# Mutating a minibinder against a putative sensory transduction regulator

The target is a putative sensory transduction regulator from Moraxellaceae.

Target sequence: MNETLLTALTPALIIDALQQAGCRAAEVRHQQDVVIESALQGLGFTVAFGNRLPDESGERYVDCAFRCVLRIQGDFPEEKVALWNRDRRFARLARHGDALVLSLDVLPAGGVSAAWLRAQVELWDLLLREYLRFLQAPAAEAA

Starting minibinder: NYSDDGLNYWLVIFEWKGRKIVFILDKDGNVLHSNIEREEELDESLRSEIKKKVMEEHERLKQ

A model of the two together, with the target as the first chain:
């Protein structure tokens, strides 16, 4: 049985994995960068590619990141950001000015299956569900 | 960076009479999620403030 291992990421591979999970996916170019736009749980997110491999296509990448960006209006204290990162694995939360960014990095170095890549999308879906509960809950110290 | 017009989703948080109100809006200003689950939990002044916040974010999304 021959299974092809993925040793690099492309926009097409990410779009395929998202579509197999039932997500719409659109490739969007921003200057020279390619970004995939999608949504899960009613939240919009992007997949941004990282380091580019040196090949003729220019469309092969070492890594990518799933990112959900929310613009903050109101009081979202840094302590609440710290609570996510203290209590959660896999995705990291950071505040950049008025932007609140949840990120999951994907690095298929060494080769992974297509099923592995689809599992990353499933993981991202679970993380977004947890994130929604977290965003709507009061701060833990408020108990 | 997060300054372009790609994805403009909003997290709106405010305190109203001791309650923390949370809204998540899409790029068109539609409410996607809220910690207000039922309409009868709203009094008239809270409804007015929510509508005001939603309109403000909607206008910001239009640039």
């Amino acid at each position: 049985m021959n299974e092809t291992l993925l040793t690099a990421l492309t926009p097409a591979l990410i779009i395929d994995a998202l579509q197999q999970a039932g997500c719409r996916a659109a490739e969007v170019r921003h200057q020279q960068d390619v970004v995939i736009e999608s949504a899960l749980q009613g939240l919009g997110f992007t997949v941004a590619f990282g380091n580019r491999l040196p090949d003729e296509s220019g469309e092969r990448y070492v890594d990518c990141a799933f990112r959900c960006v929310l613009r903050i209006q109101g009081d979202f204290p840094e302590e609440k950001v710290a609570l996510w990162n203290r209590d959660r694995r896999f995705a990291r939360l950071a505040r950049h000015g008025d932007a609140l960014v949840l990120s999951l990095d994907v690095l298929p170095a060494g080769g992974v299956s297509a099923a592995w890549l689809r599992a990353q999308v499933e993981l991202w879906d679970l993380l977004l569900r947890e994130y929604l509960r977290f965003l709507q809950a009061p701060a833990a110290e408020a108990a | 960076n997060y300054s372009d017009d790609g994805l403009n989703y909003w997290l709106v948080i405010f305190e109203w009479k001791g309650r923390k109100i949370v809204f998540i809006l899409d790029k068109d200003g539609n409410v996607l999620h809220s910690n207000i689950e039922r309409e009868e939990e709203l009094d008239e002044s809270l409804r007015s403030e929510i509508k005001k916040k939603v309109m403000e974010e909607h206008e910001r999304l239009k640039q």

All structures and binding outcomes here are computed predictions, not experimental measurements.

## Leu7→Ile

Binder Leu7, in a loop, packed against target Glu37. The Ile mutant scored about level with the starting design, which remained the current lead. Ile7 only grazed target Val69, suggesting that the Glu37 contact contributed little.

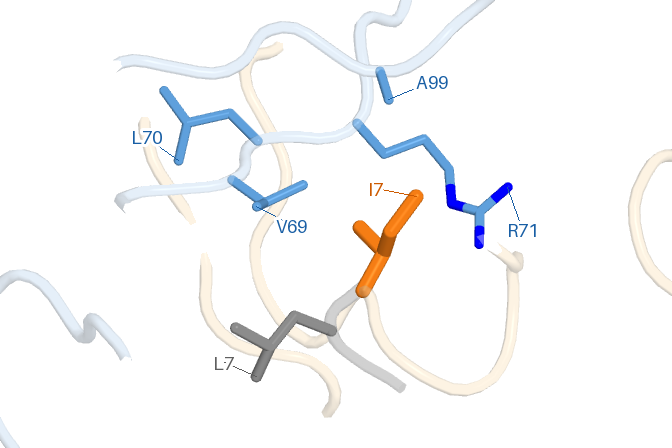
Leu7→Ile near target Val69, Leu70 and Arg71, with the old binder overlaid on the new pose (old side chain gray, new orange, target residues blue). Dashes in these pictures mark polar contacts in a single prediction; only those that persist from model to model count as bonds in the text.

## Tyr2→Phe

In the same binder loop, Tyr2 rested on target His96 and Val101. Removing its hydroxyl left predicted affinity essentially unchanged, and the mutation was not kept. Phe2 merely brushed target Arg67, so the original packing appeared dispensable.

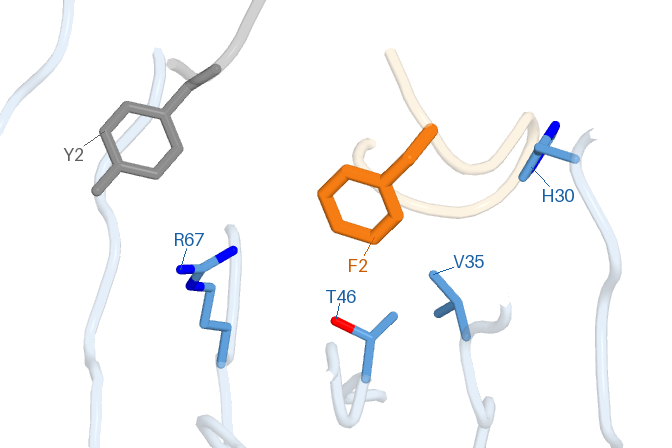
Tyr2→Phe near target His30, Val35, Thr46 and Arg67, with the old binder overlaid on the new pose.

## Leu11→Gln/Ile24→Leu

Leu11, in the binder's first strand, packed against target Leu70 and Phe76 and made backbone hydrogen bonds with Arg71 and Gln73. Ile24, in the second strand, lightly touched target Leu43, Leu70, Leu132 and Leu135. The double mutant ranked far below the current lead. It had no reliable pose. A polar amide may suit this hydrophobic patch poorly, but either mutation could have been responsible.

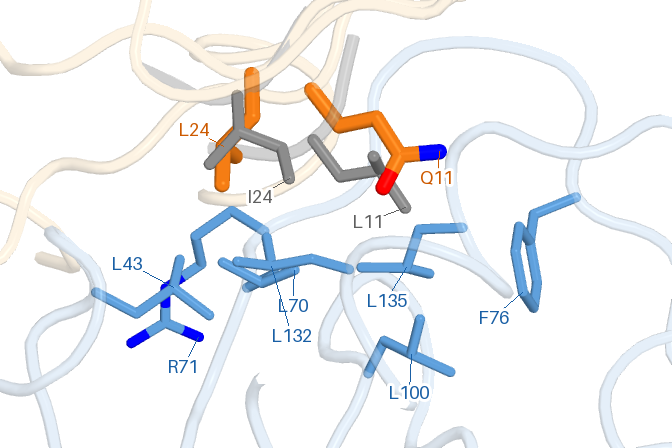
Leu11→Gln/Ile24→Leu overlaid on the earlier design's pose, near target Leu43, Leu70, Phe76, Leu132 and Leu135.

## Tyr2→Leu/Ile24→Phe

This mutant replaced binder Tyr2, which lay on target His96 and Val101, and Ile24, at the edge of the target's leucine cluster. It was disfavored by the calculation, and its placement was uncertain. The bulky Phe24 ring may have fitted badly, although its effect was not isolated.

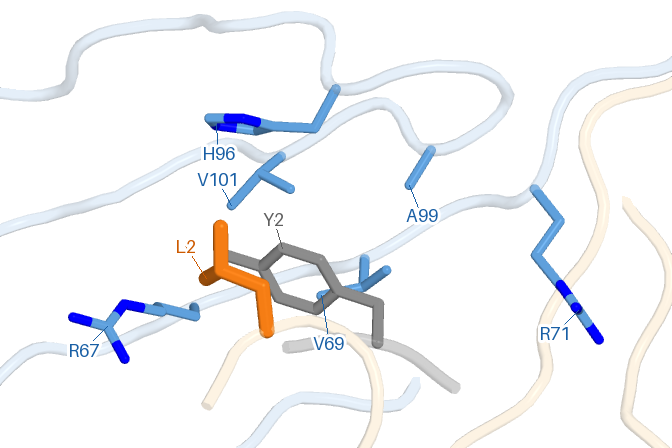
Tyr2→Leu, with target Arg67, Val69, His96 and Val101.

## Tyr2→Gln/Glu56→Lys

Here the binder exchanged its ring against target His96 and Val101 for an amide, and reversed the charge of helical Glu56, which grazed target Gln73. The mutant ranked about the same, leaving the current lead in place. Neither new residue held a steady contact, while binder Tyr9 gained packing against target Leu43. Both mutated positions seemed peripheral.

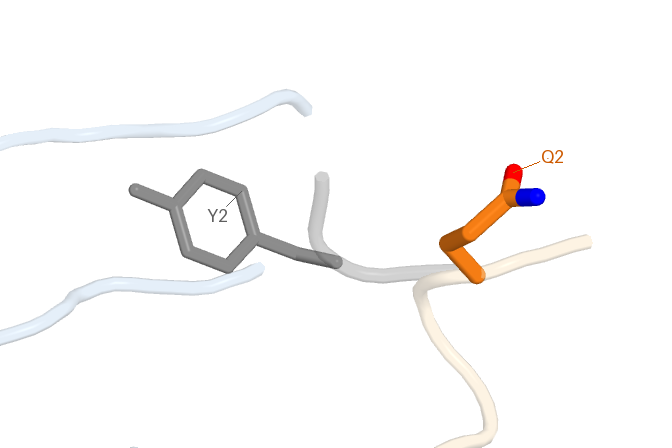
Tyr2→Gln, with the old binder overlaid on the new pose and no target residue near enough to show.

## Leu11→Lys/Glu56→Asp

Binder Leu11, seated against target Leu70 and Phe76, became charged, while Glu56, barely reaching target Gln73, was shortened. Predicted affinity fell sharply. No dependable pose emerged. Burying a charge is costly and position 56 had tolerated Lys, so Lys11 was the likelier, though unproven, cause.

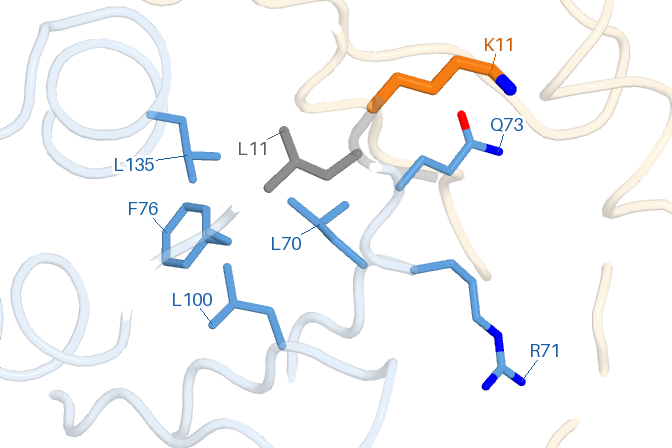
Leu11→Lys, with target Leu70, Arg71, Phe76 and Leu135.

## Leu7→Val

Binder Leu7, which lay against target Glu37, was trimmed to Val. The ranking hardly moved, and the starting design stayed the current lead. Val7 preserved that contact, although binder Tyr2 slipped off target Val101. Position 7 apparently accepted several aliphatic shapes.

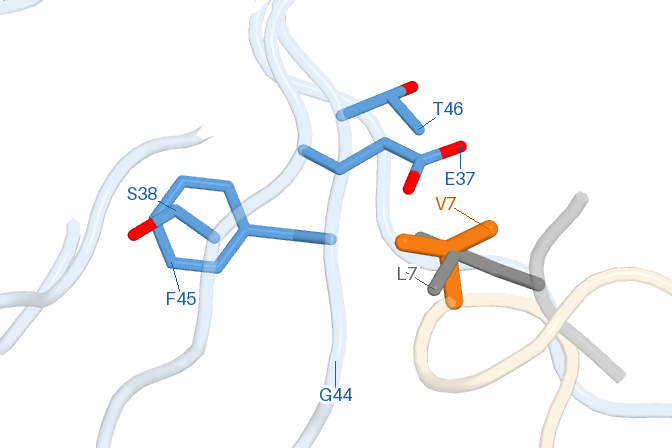
Leu7→Val, with target Glu37, Gly44, Phe45 and Thr46.

## Ser3→Pro/His33→Arg

Ser3, in a binder loop, had no steady target contact. His33, in the third strand, packed against target Leu132 and hydrogen-bonded to the backbone of Gln41. The mutant was predicted to bind far better and became the current lead.

Arg33 lay against both Leu132 and Gln136 of the target helix, while Pro3 stayed clear. Binder Asp5 also gained packing on target Val69, binder Tyr9 reached target Leu43, and binder Asn8 formed a hydrogen bond with target Arg71. Arginine's long chain may cover the helix better, and proline may stiffen the loop, but their contributions were not separated.

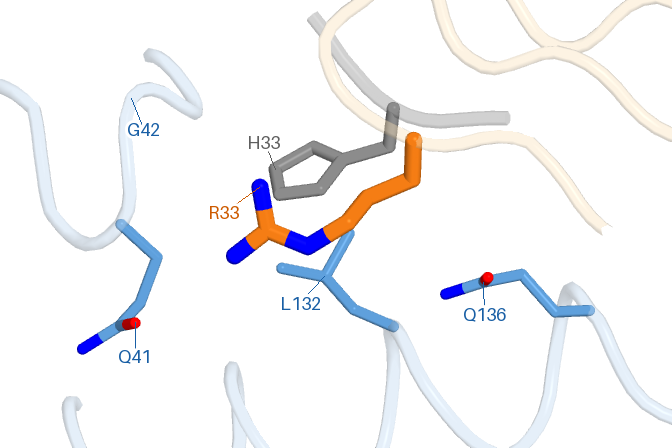
His33→Arg, with target Gln41, Gly42, Leu132 and Gln136.

## Asn8→Gln

Binder Asn8 hydrogen-bonded to target Arg71 from the loop before the first strand. Lengthening it by a methylene gave a mutant that scored far below the current lead. Gln8 made no steady contact, and binder Asp5 and Leu61 left target Val69 and Gln73, respectively. Target Asp98 gained a salt bridge with binder Arg60 but also lay near the like charge of binder Glu57. The shorter amide probably fitted the loop's geometry better.

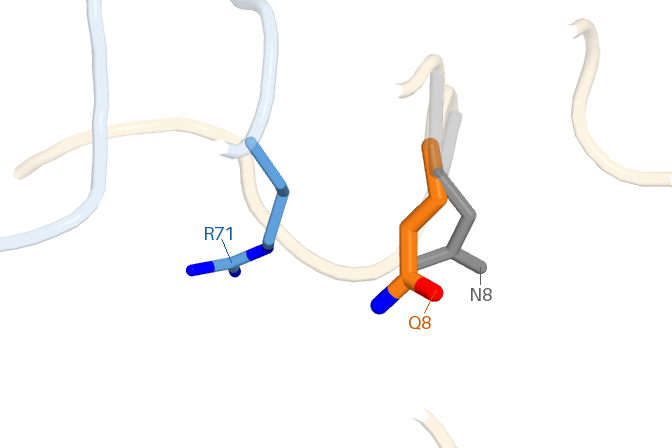
Asn8→Gln, with target Arg71.

## Arg33→Tyr

Binder Arg33 packed along target Leu132 and Gln136. With Tyr there, the design ranked lower. The ring kept the Leu132 contact and hydrogen-bonded to Gln136, but binder Ile24 and Leu32 lost their packing on target Leu135 and Gly42, respectively. Binder Lys20 also approached the like-charged target Lys80. A rigid ring may have shifted the binder where flexible arginine could adapt.

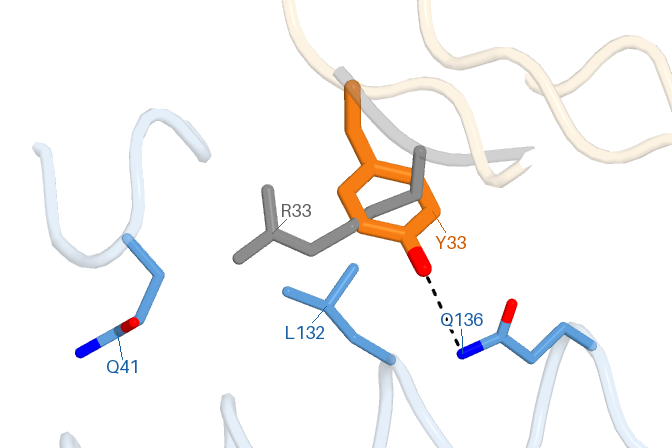
Arg33→Tyr, with target Gln41, Leu132 and Gln136.

## Ile24→Leu

In the current lead, binder Ile24 packed against target Leu135. Changing it alone to Leu lowered predicted affinity steeply. Leu24 touched target Leu43 and Leu70 instead, while binder Leu32 lost target Gly42 and Leu43, and binder Leu61 lost target Gln73. Shape seemed to matter beyond hydrophobicity, perhaps because β-branched isoleucine also suits a strand. This mutation might therefore explain the earlier Leu11→Gln/Ile24→Leu result by itself.

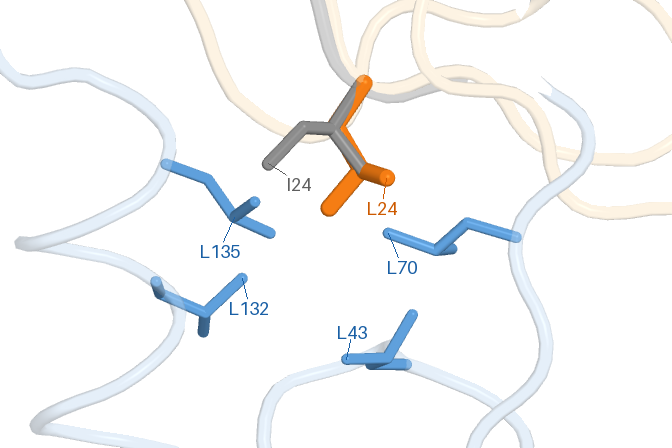
Ile24→Leu, with target Leu43, Leu70, Leu132 and Leu135.

## Asn8→Gln/Phe23→His

Binder Asn8, the partner of target Arg71, was mutated alongside Phe23, a second-strand residue with no steady target contact. The calculation disfavored the pair. Neither new residue engaged the target, and binder Asp5, Leu7 and Leu11 lost packing on target Val69, Gly44 and Leu135, respectively. Binder His58 gained hydrogen bonding to target Gln73. The drop was smaller than with Gln8 alone, so the effects did not appear additive.

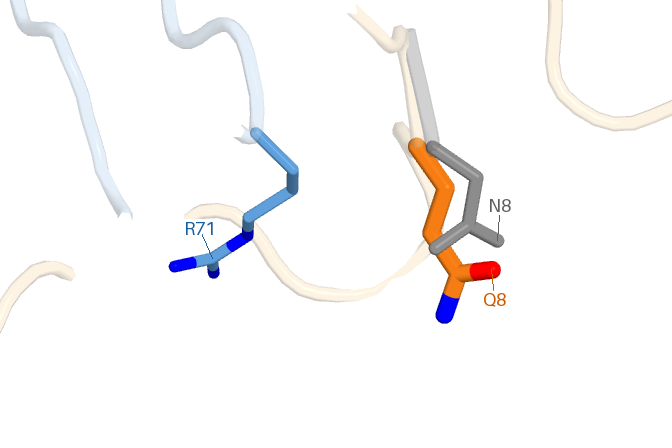
Asn8→Gln in the double mutant, with target Arg71.

## Phe23→His/Lys51→Tyr

Neither Phe23 nor Lys51, in the binder's helix, touched the target consistently. This mutant was predicted to bind worse than the current lead. The replacements also stayed off the target, yet binder Leu11 lost target Leu135. The effect was presumably indirect and could not be assigned to either mutation.

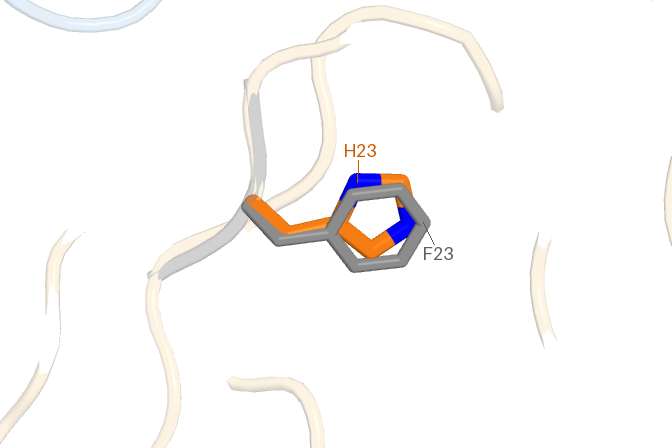
Phe23→His from the mutant also carrying Lys51→Tyr, with no target residue near enough to show.

## Leu11→Tyr

Binder Leu11 now packed against target Leu70, Phe76 and Leu135, with backbone hydrogen bonds to Arg71 and Gln73. The Tyr mutant scored on a par with the current lead and was not adopted. Tyr11 retained all these contacts and added a hydrogen bond to the backbone of Leu135, so the site evidently had room for a ring. Binder His58 gained a hydrogen bond to target Gln73, while binder Asn8 lost its bond to target Arg71, suggesting that this bond alone did not explain the preference for Asn.

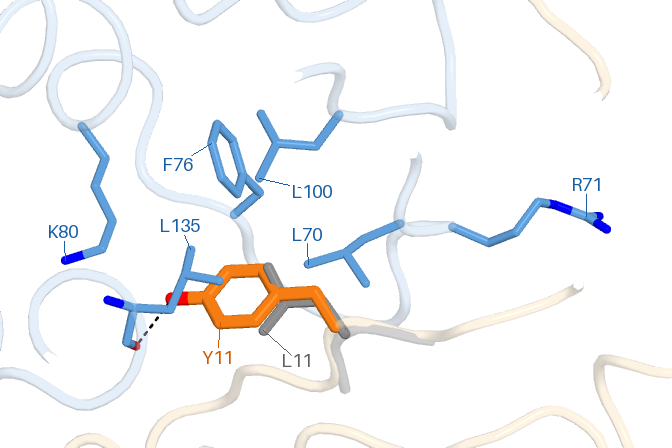
Leu11→Tyr, with target Leu70, Arg71, Phe76 and Leu135.

## Asn8→Phe

An aromatic ring replaced the binder amide that hydrogen-bonded to target Arg71. Predicted affinity fell. Phe8 packed against target Val69 and Arg71, and binder Pro3 reached target Arg67. However, binder Asp5 moved from target Val69 to Thr46, and binder Leu11 and Val22 lost target Leu135 and Gln136, respectively. New loop contacts seemingly came at the expense of packing on the target helix.

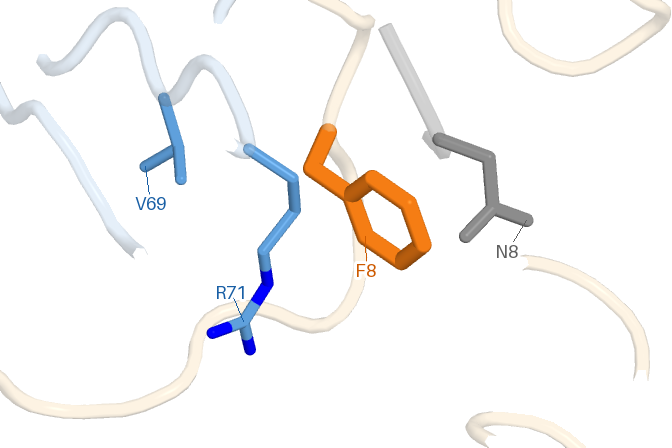
Asn8→Phe, with target Val69 and Arg71.

## Arg47→Lys

Arg47, in the binder's helix, had no steady contact with the target. The Lys mutant, which preserved the charge, ranked higher and became the current lead. Lys47 did not engage the target either. Binder His58 gained a hydrogen bond to target Gln73, but that had also appeared in mutants that scored no higher, so the contacts did not explain the gain.

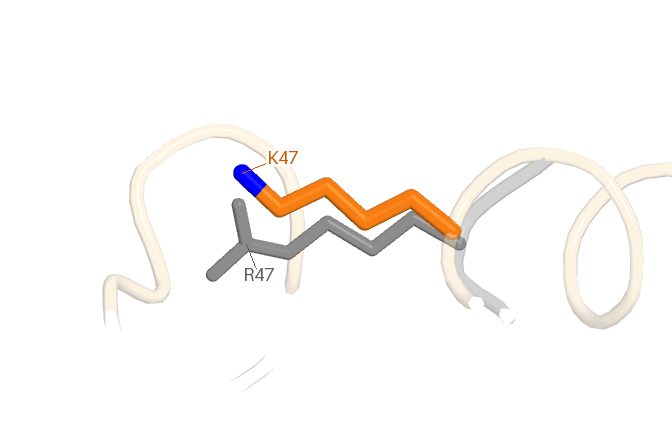
Arg47→Lys, with no target residue near enough to show.

## Phe23→His/Ser45→Leu

Binder Phe23 and helical Ser45 both lacked steady target contacts. Mutating them together put the design far below the current lead. Neither replacement reached the target, but binder Val22 and Asn35 lost their packing and hydrogen bond, respectively, with target Gln136, and binder Leu32 lost target Leu43. A disturbance within the binder may have spread to the interface.

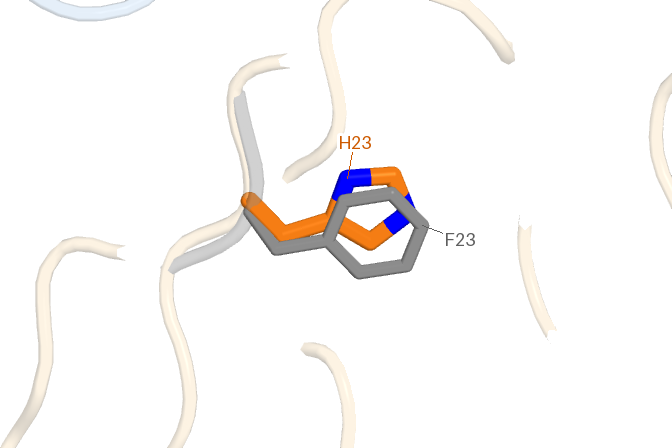
Phe23→His from the mutant also carrying Ser45→Leu, with no target residue near enough to show.

## Phe23→His

Binder Phe23, which made no steady target contact, was changed on its own. The mutant was predicted to bind worse. His23 stayed off the target, but binder Leu11 lost target Leu135, binder Lys20 lost its salt bridge with target Asp75, and binder Asn35 lost its hydrogen bond to the target's Gln136 backbone. Phenylalanine may support the binder's fold better than polar histidine. The steeper fall of the preceding mutant suggested that Leu45 had added a penalty.

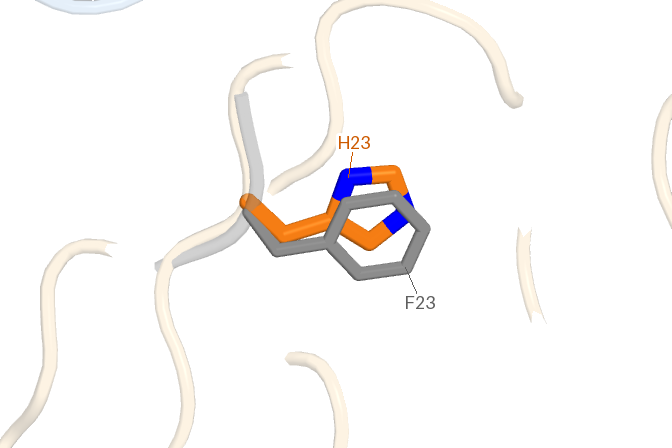
Phe23→His alone, with no target residue near enough to show.

## The final design

The best design carried Ser3→Pro/His33→Arg/Arg47→Lys. It ranked far above the starting minibinder and had a confidently predicted interface.

Final sequence: NYPDDGLNYWLVIFEWKGRKIVFILDKDGNVLRSNIEREEELDESLKSEIKKKVMEEHERLKQ

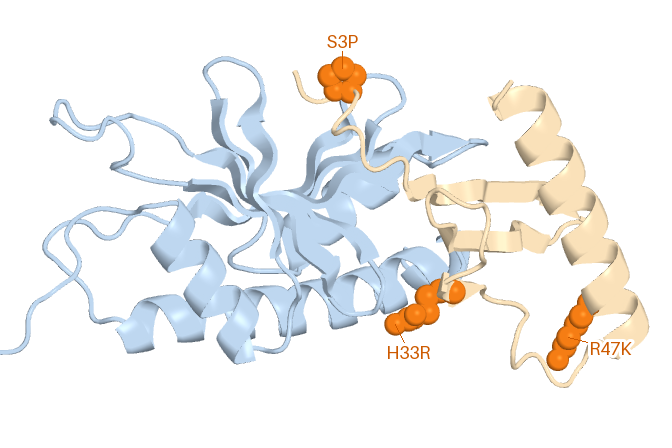
The final complex, with the target pale blue, the binder pale orange and side chains that differ from the start as orange spheres.

## What this target wants from a binder

The predictions favored a binder strand whose residues 9, 11 and 13 paired through their backbones with target Arg71 and Gln73. Beside it, target Leu70, Phe76 and Leu135 suited a large, mainly hydrophobic residue at binder position 11, either Leu or Tyr. Binder position 24 favored Ile against target Leu135, and position 8 favored the short amide of Asn near target Arg71. At position 33, the calculation preferred long, flexible Arg, lying along target Leu132 and Gln136 and hydrogen-bonding to the Gln41 backbone in the final model.

Away from the interface, the predictions favored Phe23 and Lys47 in the binder, while Pro3 was tested only together with Arg33. Positions 2, 7 and 56 tolerated some variation. The calculation disfavored Gln or Phe at 8, His at 23, Leu at 24 and Tyr at 33. Gln or Lys at 11, Phe at 24 and Leu at 45 also looked best avoided, although each was seen only in a double mutant.